User: The target is a CheY-like chemotaxis protein from Actinoplanes.

Target sequence: MRVTTSASTETGSSHCEAPASGDGSTVLVVEDEQALARVVTRILATGGYHVRAAGGGPEALRLYAEYGCDLLLTDVIMPEMSGPRLAALLHEQNPELPVVYMSGYSNGLLDKTHVLDEGITFVEKPFTAYELLQKVAAALGADSGSRR

Starting minibinder: SLEALRRRAFERARELLPDVEDAYYNEDGFEFEDDDDFEIEAVLQLEDENGRPAYGVIQRNGDRRRLFVFRKQ

In silico complex, binder last:
Amino acid sequence: MRVTTSASTETGSSHCEAPASGDGSTVLVVEDEQALARVVTRILATGGYHVRAAGGGPEALRLYAEYGCDLLLTDVIMPEMSGPRLAALLHEQNPELPVVYMSGYSNGLLDKTHVLDEGITFVEKPFTAYELLQKVAAALGADSGSRR
Amino acid sequence: SLEALRRRAFERARELLPDVEDAYYNEDGFEFEDDDDFEIEAVLQLEDENGRPAYGVIQRNGDRRRLFVFRKQ
């Protein structure tokens, strides 16, 4: 017997904090492994984001030029054009574009204390859906209270 | 082999979520079960026996937590 009253109290009392609630923001996902791109897209869509996916830097540049995006979510290491190079190119056009990097556990992220810059957000593989959504929301500033 | 990859992925998945009970293997990549009750809980990156990338996806459907394993295409 499930007597759930969630239908009548959706705004009242103490809500649990959902990990993230997308507000229709558009995320441009750049991942050269197509199956992984679909997985990431599903996670973000469940979180309420609109998602466009690109298999690499050149395609990401085309999609950005045509549609824009509110956040870039890109793998760090990709054939032909790295995620950081892609981000740099997009920042020439929009310096305020938030970027989140997906990095491999044993990739080339050498020294976190020397490479990490303020404002750079990473999601390391393996990651949970919760971690990914939290990082995306934080980068967008939707709930974490970014600087004014 | 596929069996060795599946075994390594399962061991890795249980480190992250100890109640993962079984693993499925998709040779053609990951396919969503278009069922509203499931959600993706975690993504793993692995290597197959030849050092090529492979991936694991842990999803939950009700009380069941399952691992899907696939190779980079």
């Amino acid at each position: 017997m499930r007597v759930t009253t969630s239908a009548s109290t959706e705004t009242g009392s103490s809500h649990c904090e959902a990990p993230a609630s997308g507000d229709g923001s558009t995320v441009l996902v750049v991942e050269d492994e197509q199956a992984l791109a679909r997985v990431v897209t599903r996670i973000l869509a469940t979180g309420g984001y609109h998602v466009r996916a690109a298999g690499g830097g050149p395609e990401a540049l085309r999609l950005y030029a045509e549609y824009g995006c509110d956040l870039l979510l890109t793998d760090v290491i990709m054939p032909e054009m790295s995620g950081p190079r892609l981000a740099a190119l997009l920042h020439e056009q929009n310096p305020e574009l938030p970027v989140v990097y997906m990095s491999g556990y044993s990739n080339g992220l050498l020294d976190k204390t020397h490479v990490l810059d303020e404002g750079i957000t990473f999601v390391e593989k393996p990651f949970t859906a919760y971690e990914l959504l939290q990082k995306v929301a934080a980068a967008l500033g939707a709930d974490s209270g970014s600087r004014r | 082999s596929l069996e060795a990859l599946r075994r390594r992925a399962f061991e890795r998945a249980r480190e992250l979520l100890p109640d993962v009970e079984d693993a499925y293997y998709n040779e053609d990549g990951f396919e969503f079960e278009d069922d509203d009750d499931f959600e993706i809980e975690a993504v793993l990156q692995l290597e197959d026996e030849n050092g090529r990338p492979a991936y694991g996806v842990i999803q939950r459907n009700g009380d069941r937590r399952r691992l899907f394993v696939f190779r980079k295409q």

Reply: All structures and binding outcomes discussed here are computed, not measured.

User: The first round gives the binder glutamate in place of Asp35 and serine in place of Ala42. What happens?

Reply: Predicted affinity falls sharply. Originally, loop residue Asp35 grazes the target's Arg42, and Ala42, on strand 2, rests against the target's Thr128. The variant cannot be placed reliably, and neither mutation can be singled out. The starting design remains the template, the best so far, on which the next round builds.

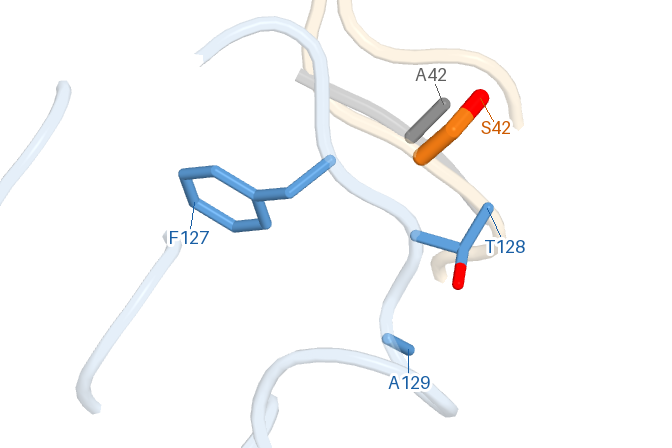
Serine in place of Ala42, with the old side chain gray, the new one orange, and target residues Phe127, Thr128 and Ala129 blue. Each close-up shows one of several predicted models, with close polar atoms joined by dashes; some don't hold up in repeat predictions, and the text doesn't count them.

User: What about methionine in place of Ala42?

Reply: It comes out ahead in the prediction and joins the template. Methionine keeps the contact with the target's Thr128 and reaches its Pro126, which the binder's Leu16 now also meets. A longer nonpolar side chain probably covers this target loop more fully.

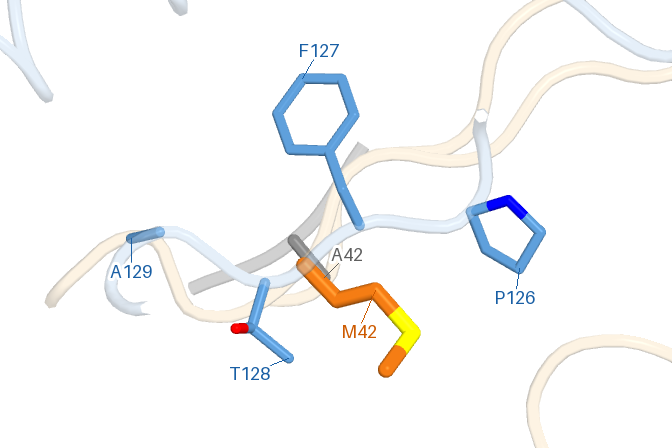
Methionine in place of Ala42, with target residues Pro126, Phe127, Thr128 and Ala129.

User: And aspartate in place of Gly29?

Reply: This is computed to be unfavorable. The loop glycine brushes the target's Ala35, whereas aspartate finds no lasting partner, and the binder's Met42 leaves the target's Pro126. The loop may need glycine's backbone freedom. Gly29 stays.

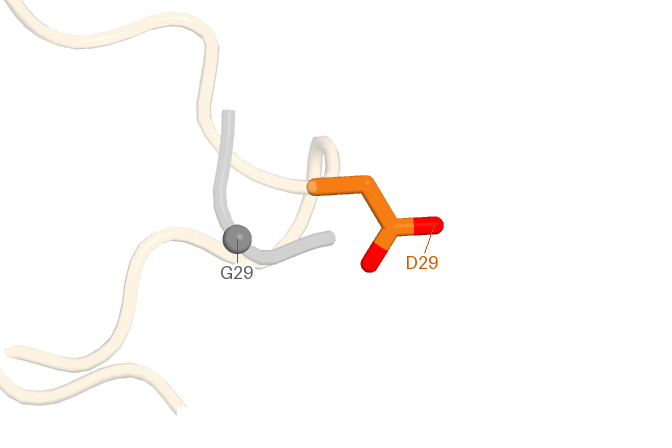
Aspartate in place of Gly29, with no target residue near enough to draw.

User: Next are phenylalanine in place of the binder's Glu33 and tyrosine in place of Phe70.

Reply: The modelled interface deteriorates greatly, so neither is kept. Loop position 33 has no stable target contact either way. On strand 4, Phe70 lies against the target's Ala35 and Leu36, but tyrosine holds only Ala35. The binder also loses its packing on the target's Pro126 and Gln73's backbone hydrogen bond to the target's Glu33. The added hydroxyl may fit poorly, though either mutation could be responsible.

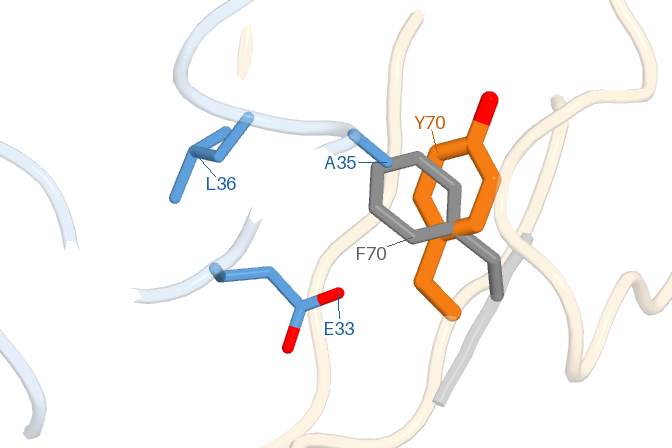
Tyrosine in place of Phe70, with target residues Glu33, Ala35 and Leu36.

User: How about proline in place of Val43 and leucine in place of Lys72?

Reply: The pair comes out far behind in the prediction, with no dependable binding arrangement. In the template, which stands, Val43 on strand 2 packs against the target's Phe127 and pairs with its backbone, while loop residue Lys72 forms a salt bridge with the target's Asp32. Proline lacks a backbone amide hydrogen and leucine lacks charge, so both could do harm.

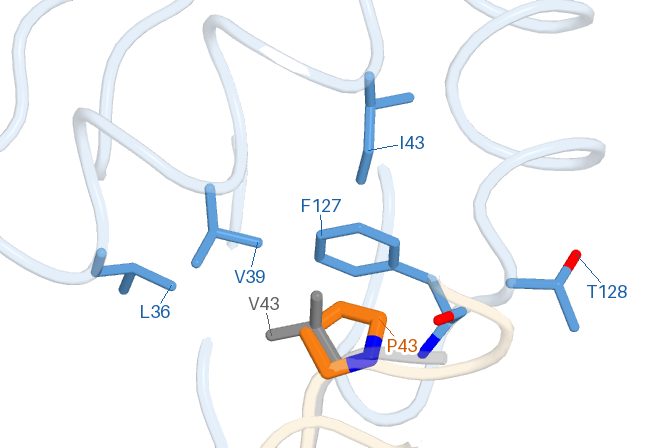
Proline in place of Val43, laid onto the earlier design's pose, with target residues Leu36, Val39, Ile43, Phe127 and Thr128.

User: What do leucine in place of Phe10 and isoleucine in place of Pro53 do?

Reply: Predicted affinity rises, and both enter the template. Neither position, on helix 1 and strand 3 respectively, touches the target consistently before or after, so contacts do not explain the gain. Isoleucine generally suits strands better than proline, but its effect is not isolated here.

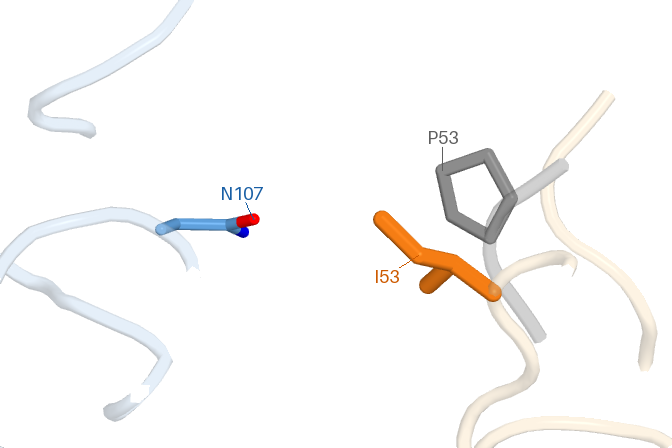
Isoleucine in place of Pro53, with target residue Asn107.

User: Now threonine in place of Ala13 and glutamine in place of Tyr55?

Reply: They are computed to be strongly unfavorable and are dropped. Position 13, on helix 1, stays off the interface. Tyr55, on strand 3, lies against the target's Glu33, Leu36 and Lys125. Glutamine keeps Leu36 and hydrogen-bonds to Lys125, but the target's Glu33 loses both that packing and its bond to the binder's Gln73. A polar contact may be poor compensation for a broad aromatic ring, although Thr13 could also contribute.

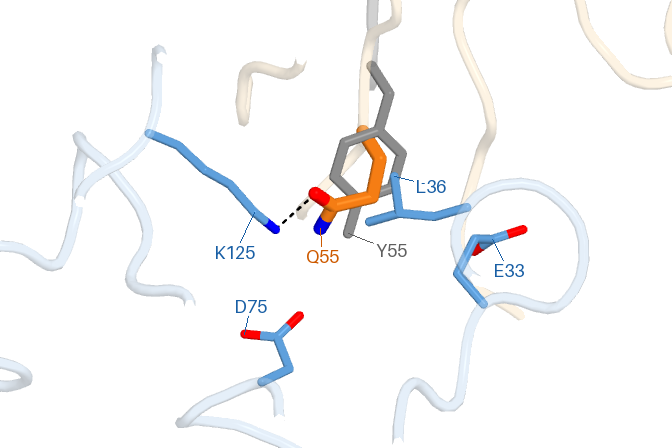
Glutamine in place of Tyr55, with target residues Glu33, Leu36, Asp75 and Lys125.

User: What does threonine in place of Val43 do alone?

Reply: Predicted affinity falls steeply, so valine stays. Valine packs and pairs with the target's Phe127, while the variant's position on the target is uncertain. Threonine is similar in shape but swaps a methyl for a hydroxyl, which suggests that this spot needs a fully nonpolar side chain.

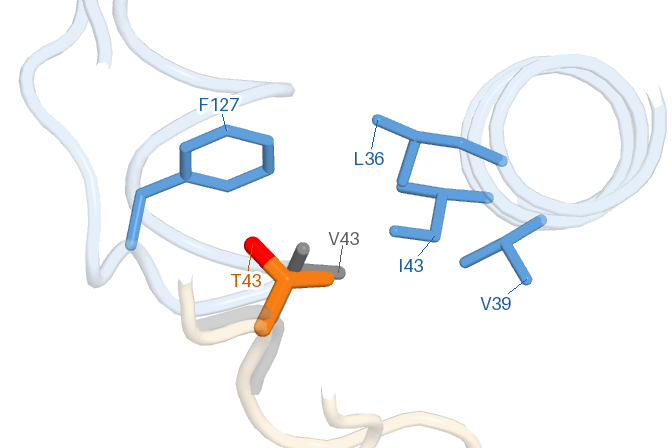
Threonine in place of Val43, with target residues Leu36, Val39, Ile43 and Phe127.

User: This round has glutamate in place of Gln45 and tryptophan in place of Phe70.

Reply: The modelled interface improves, and the template takes both. On strand 2, Gln45 already leans on the target's Lys125, and glutamate adds a salt bridge to it. Phe70 meets the target's Glu33 and Ala35 in the outgoing template; tryptophan covers Ala35 and Leu36 and hydrogen-bonds to Glu33. Charge pairing and a larger ring with a hydrogen-bond donor both plausibly help, in unknown shares.

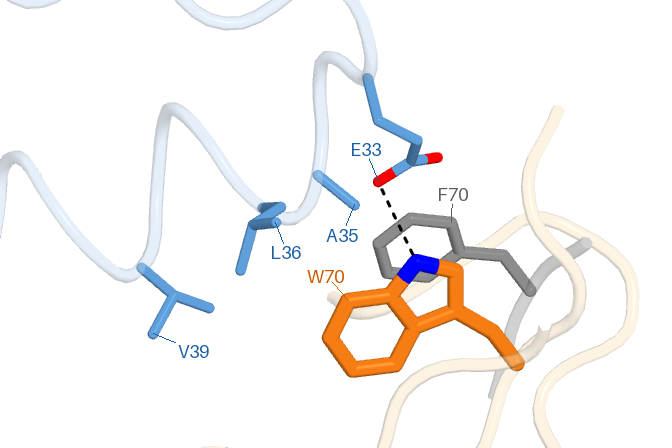
Tryptophan in place of Phe70, with target residues Glu33, Ala35, Leu36 and Val39.

User: And histidine in place of Asp36, with glutamine in place of Asn61?

Reply: Predicted affinity is about level, and the template is unchanged. The loop histidine just skims the target's Arg42, where aspartate has no regular contact. Position 61, on strand 3, engages the target in neither form.

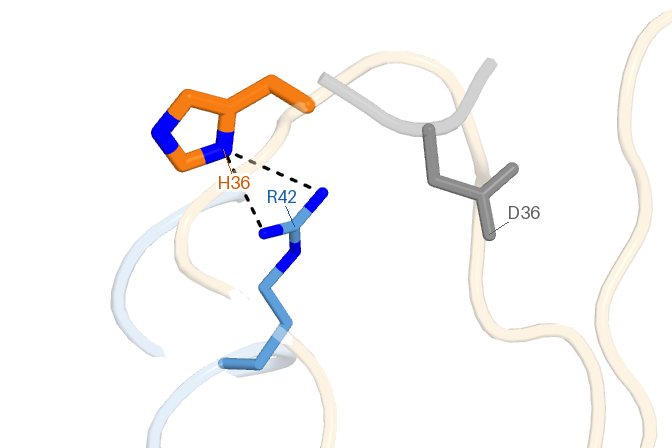
Histidine in place of Asp36, with the old binder laid onto the new pose and target residue Arg42.

User: What about leucine in place of Glu41?

Reply: The prediction is roughly a tie, so Glu41 stays. Either residue on strand 2 makes a backbone-to-backbone hydrogen bond with the target's Ala129, which may be why the side chain matters little. The binder's Asp34 and Phe38 gain contacts with the target's Arg42, without evident benefit.

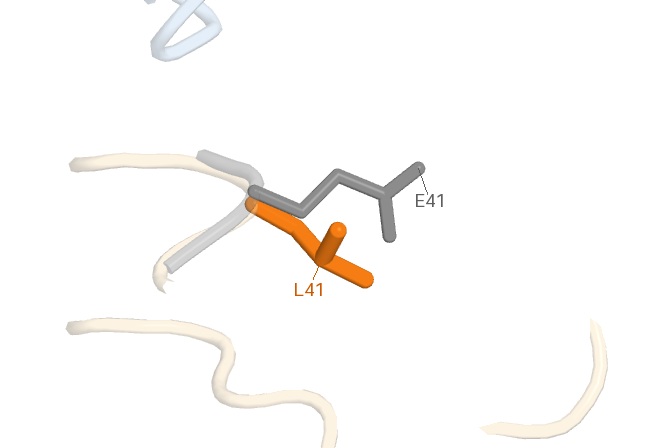
Leucine in place of Glu41, with no target residue close enough to draw.

User: Isoleucine in place of Arg66?

Reply: It is computed to be about neutral and is not carried forward. This strand 4 position has no persistent target contact with either side chain. The binder's Met42 slips off the target's Pro126, apparently at little cost.

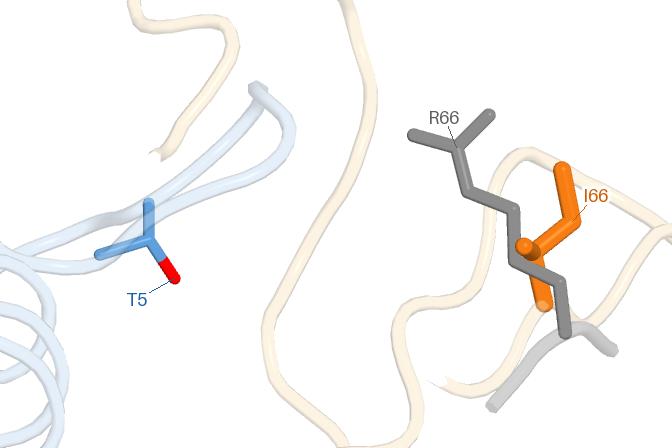
Isoleucine in place of Arg66, with target residue Thr5.

User: How do tyrosine in place of Glu45 and tyrosine in place of Phe68 fare?

Reply: They come out well behind in the prediction and are set aside. Tyr45 still touches the target's Lys125 but cannot form the salt bridge, and position 68, on strand 4, remains out of contact. The binder shifts, its Phe38 gaining the target's Arg42 as its Met42 loses the target's Pro126. The lost charge or added bulk at 45 is a plausible cause.

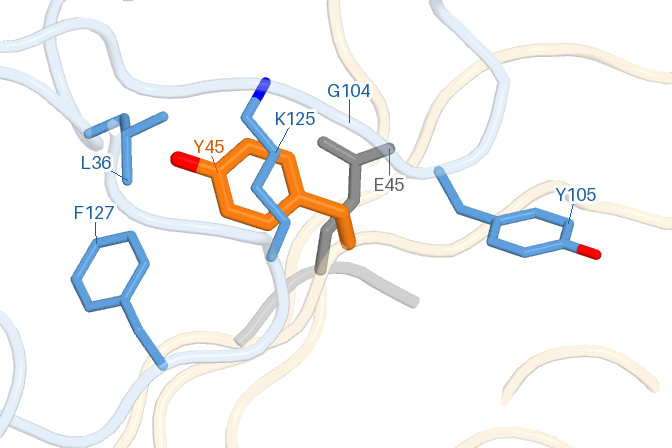
Tyrosine in place of Glu45, with target residues Leu36, Gly104, Tyr105, Lys125 and Phe127.

User: Next, glycine in place of Arg12 and histidine in place of Arg66.

Reply: Predicted affinity falls, and both arginines stay. Glycine loses Arg12's faint contact with the target's Pro126, while position 66 still has no partner. The binder's Met42 also leaves Pro126, though its Phe38 gains contacts with the target's Arg42. Glycine may destabilize helix 1, but the contacts give no clear answer.

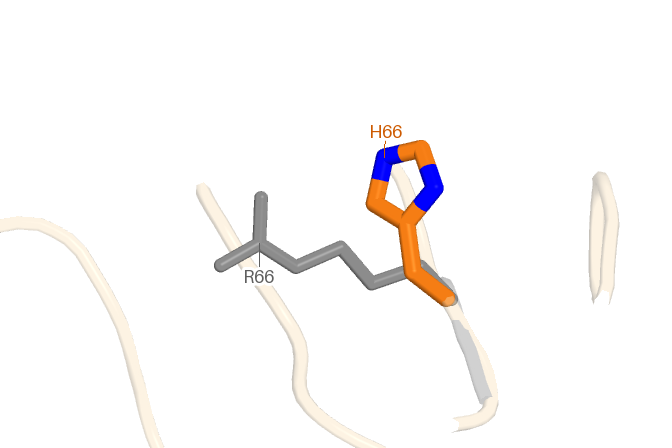
Histidine in place of Arg66, with the old binder laid onto the new pose and no target residue near enough to draw.

User: What of threonine in place of Asp36 and leucine in place of Asp37?

Reply: The modelled interface is much the same, and the template stands. Neither loop position holds the target before or after, so these charges seem dispensable.

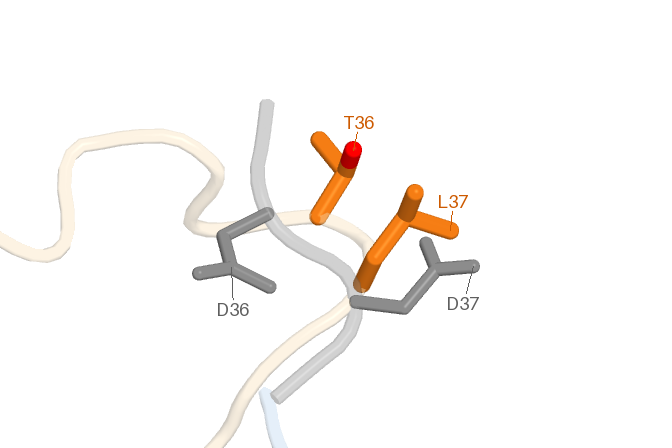
Threonine in place of Asp36 and leucine in place of Asp37, with the old binder laid onto the new pose and no target residue within drawing range.

User: And isoleucine in place of the binder's Glu33, together with threonine in place of Val43?

Reply: The combination is computed to be highly unfavorable and is discarded. Position 33 stays clear of the target, and Thr43 retains valine's backbone bond and packing with the target's Phe127. Contacts therefore do not explain the drop, but threonine's earlier result alone suggests a cost for burying its hydroxyl.

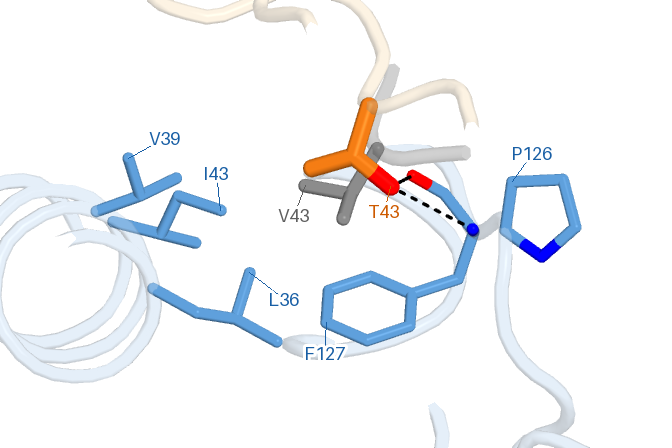
Threonine in place of Val43, with target residues Leu36, Val39, Ile43, Pro126 and Phe127.

User: What happens with tyrosine in place of Glu45 and phenylalanine in place of Trp70?

Reply: The modelled interface deteriorates severely, so the template holds. Tyr45 touches the target's Leu36 and Lys125 but gives up the salt bridge. Phe70 keeps the target's Ala35 while losing Leu36 and the hydrogen bond to Glu33. The binder shifts, leaving the target's Pro126 and bringing its own Asp34 against the target's Arg42. The lost polar interactions probably matter, though their effects cannot be separated.

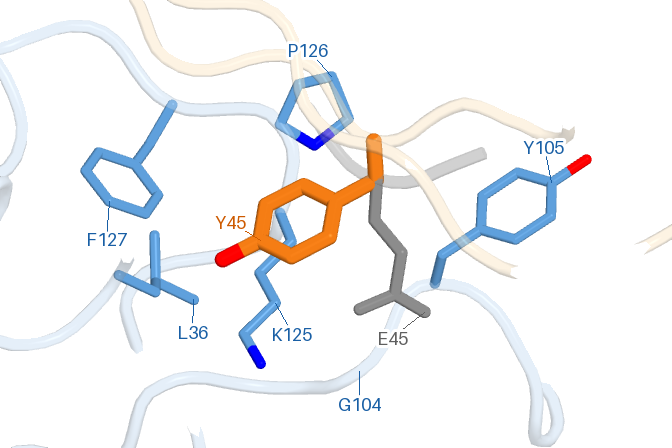
Tyrosine in place of Glu45, with target residues including Leu36, Tyr105, Lys125 and Phe127.

User: How about methionine in place of Leu17 and arginine in place of Asn61?

Reply: This pair comes out ahead in the prediction and is adopted. Neither loop position 17 nor position 61 on strand 3 contacts the target steadily, before or after. The binder's Phe38 gains packing and a backbone hydrogen bond with the target's Arg42, while Met42 leaves the target's Pro126. Those changes also appear in rounds without a gain, so the cause is unclear.

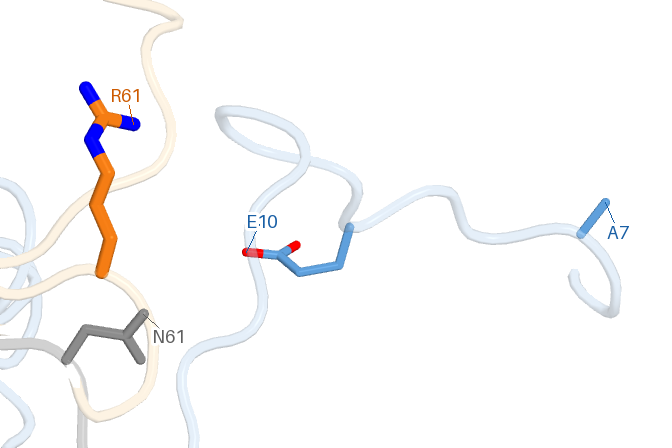
Arginine in place of Asn61, with target residues Ala7 and Glu10.

User: Which design is best overall?

Reply: The latest template, carrying Leu10, Met17, Met42, Glu45, Ile53, Arg61 and Trp70. Its predicted affinity is far above the starting design's, and its interface is modelled with confidence.

Final sequence: SLEALRRRALERARELMPDVEDAYYNEDGFEFEDDDDFEIEMVLELEDENGRIAYGVIQRRGDRRRLFVWRKQ

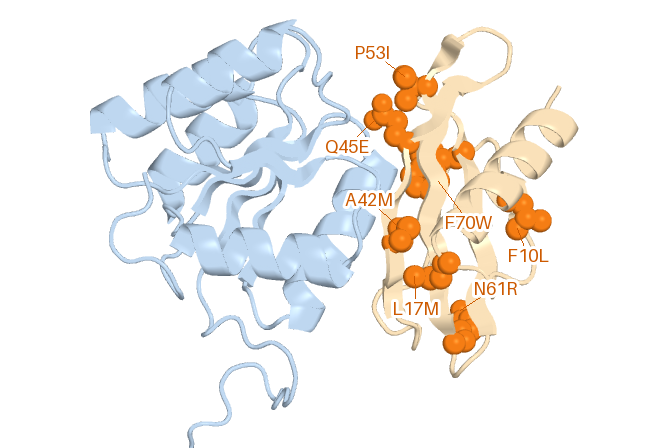
The whole final complex, with the target pale blue, the binder pale orange and side chains that differ from the start as orange spheres.

User: What does this target want from a binder?

Reply: The predictions favor a strand whose backbone, at binder positions 41 and 43, pairs with the target's Ala129 and Phe127. Position 41 accepts glutamate or leucine, 42 prefers methionine to alanine, and 43 does best with nonpolar valine.

They also favor Glu45 together with Trp70, the first pairing with the target's Lys125, the second covering its Ala35 and Leu36 and bonding to its Glu33. The binder's aromatic Tyr55 lies on the same patch, and Lys72 pairs with the target's Asp32. Hydrophobic binder residues Phe30, Phe32, Phe38, Ile40 and Val57 cover the target helix from Arg38 to Ile43, though no round varies them.

The predictions argue against threonine at 43 and aspartate at 29. With less certainty, because the mutations come in pairs, they also disfavor proline at 43, tyrosine at 45 or 70, glutamine at 55, serine at 42, leucine at 72 and glycine at 12. Positions outside the interface still merit attention, since some predicted gains arise there.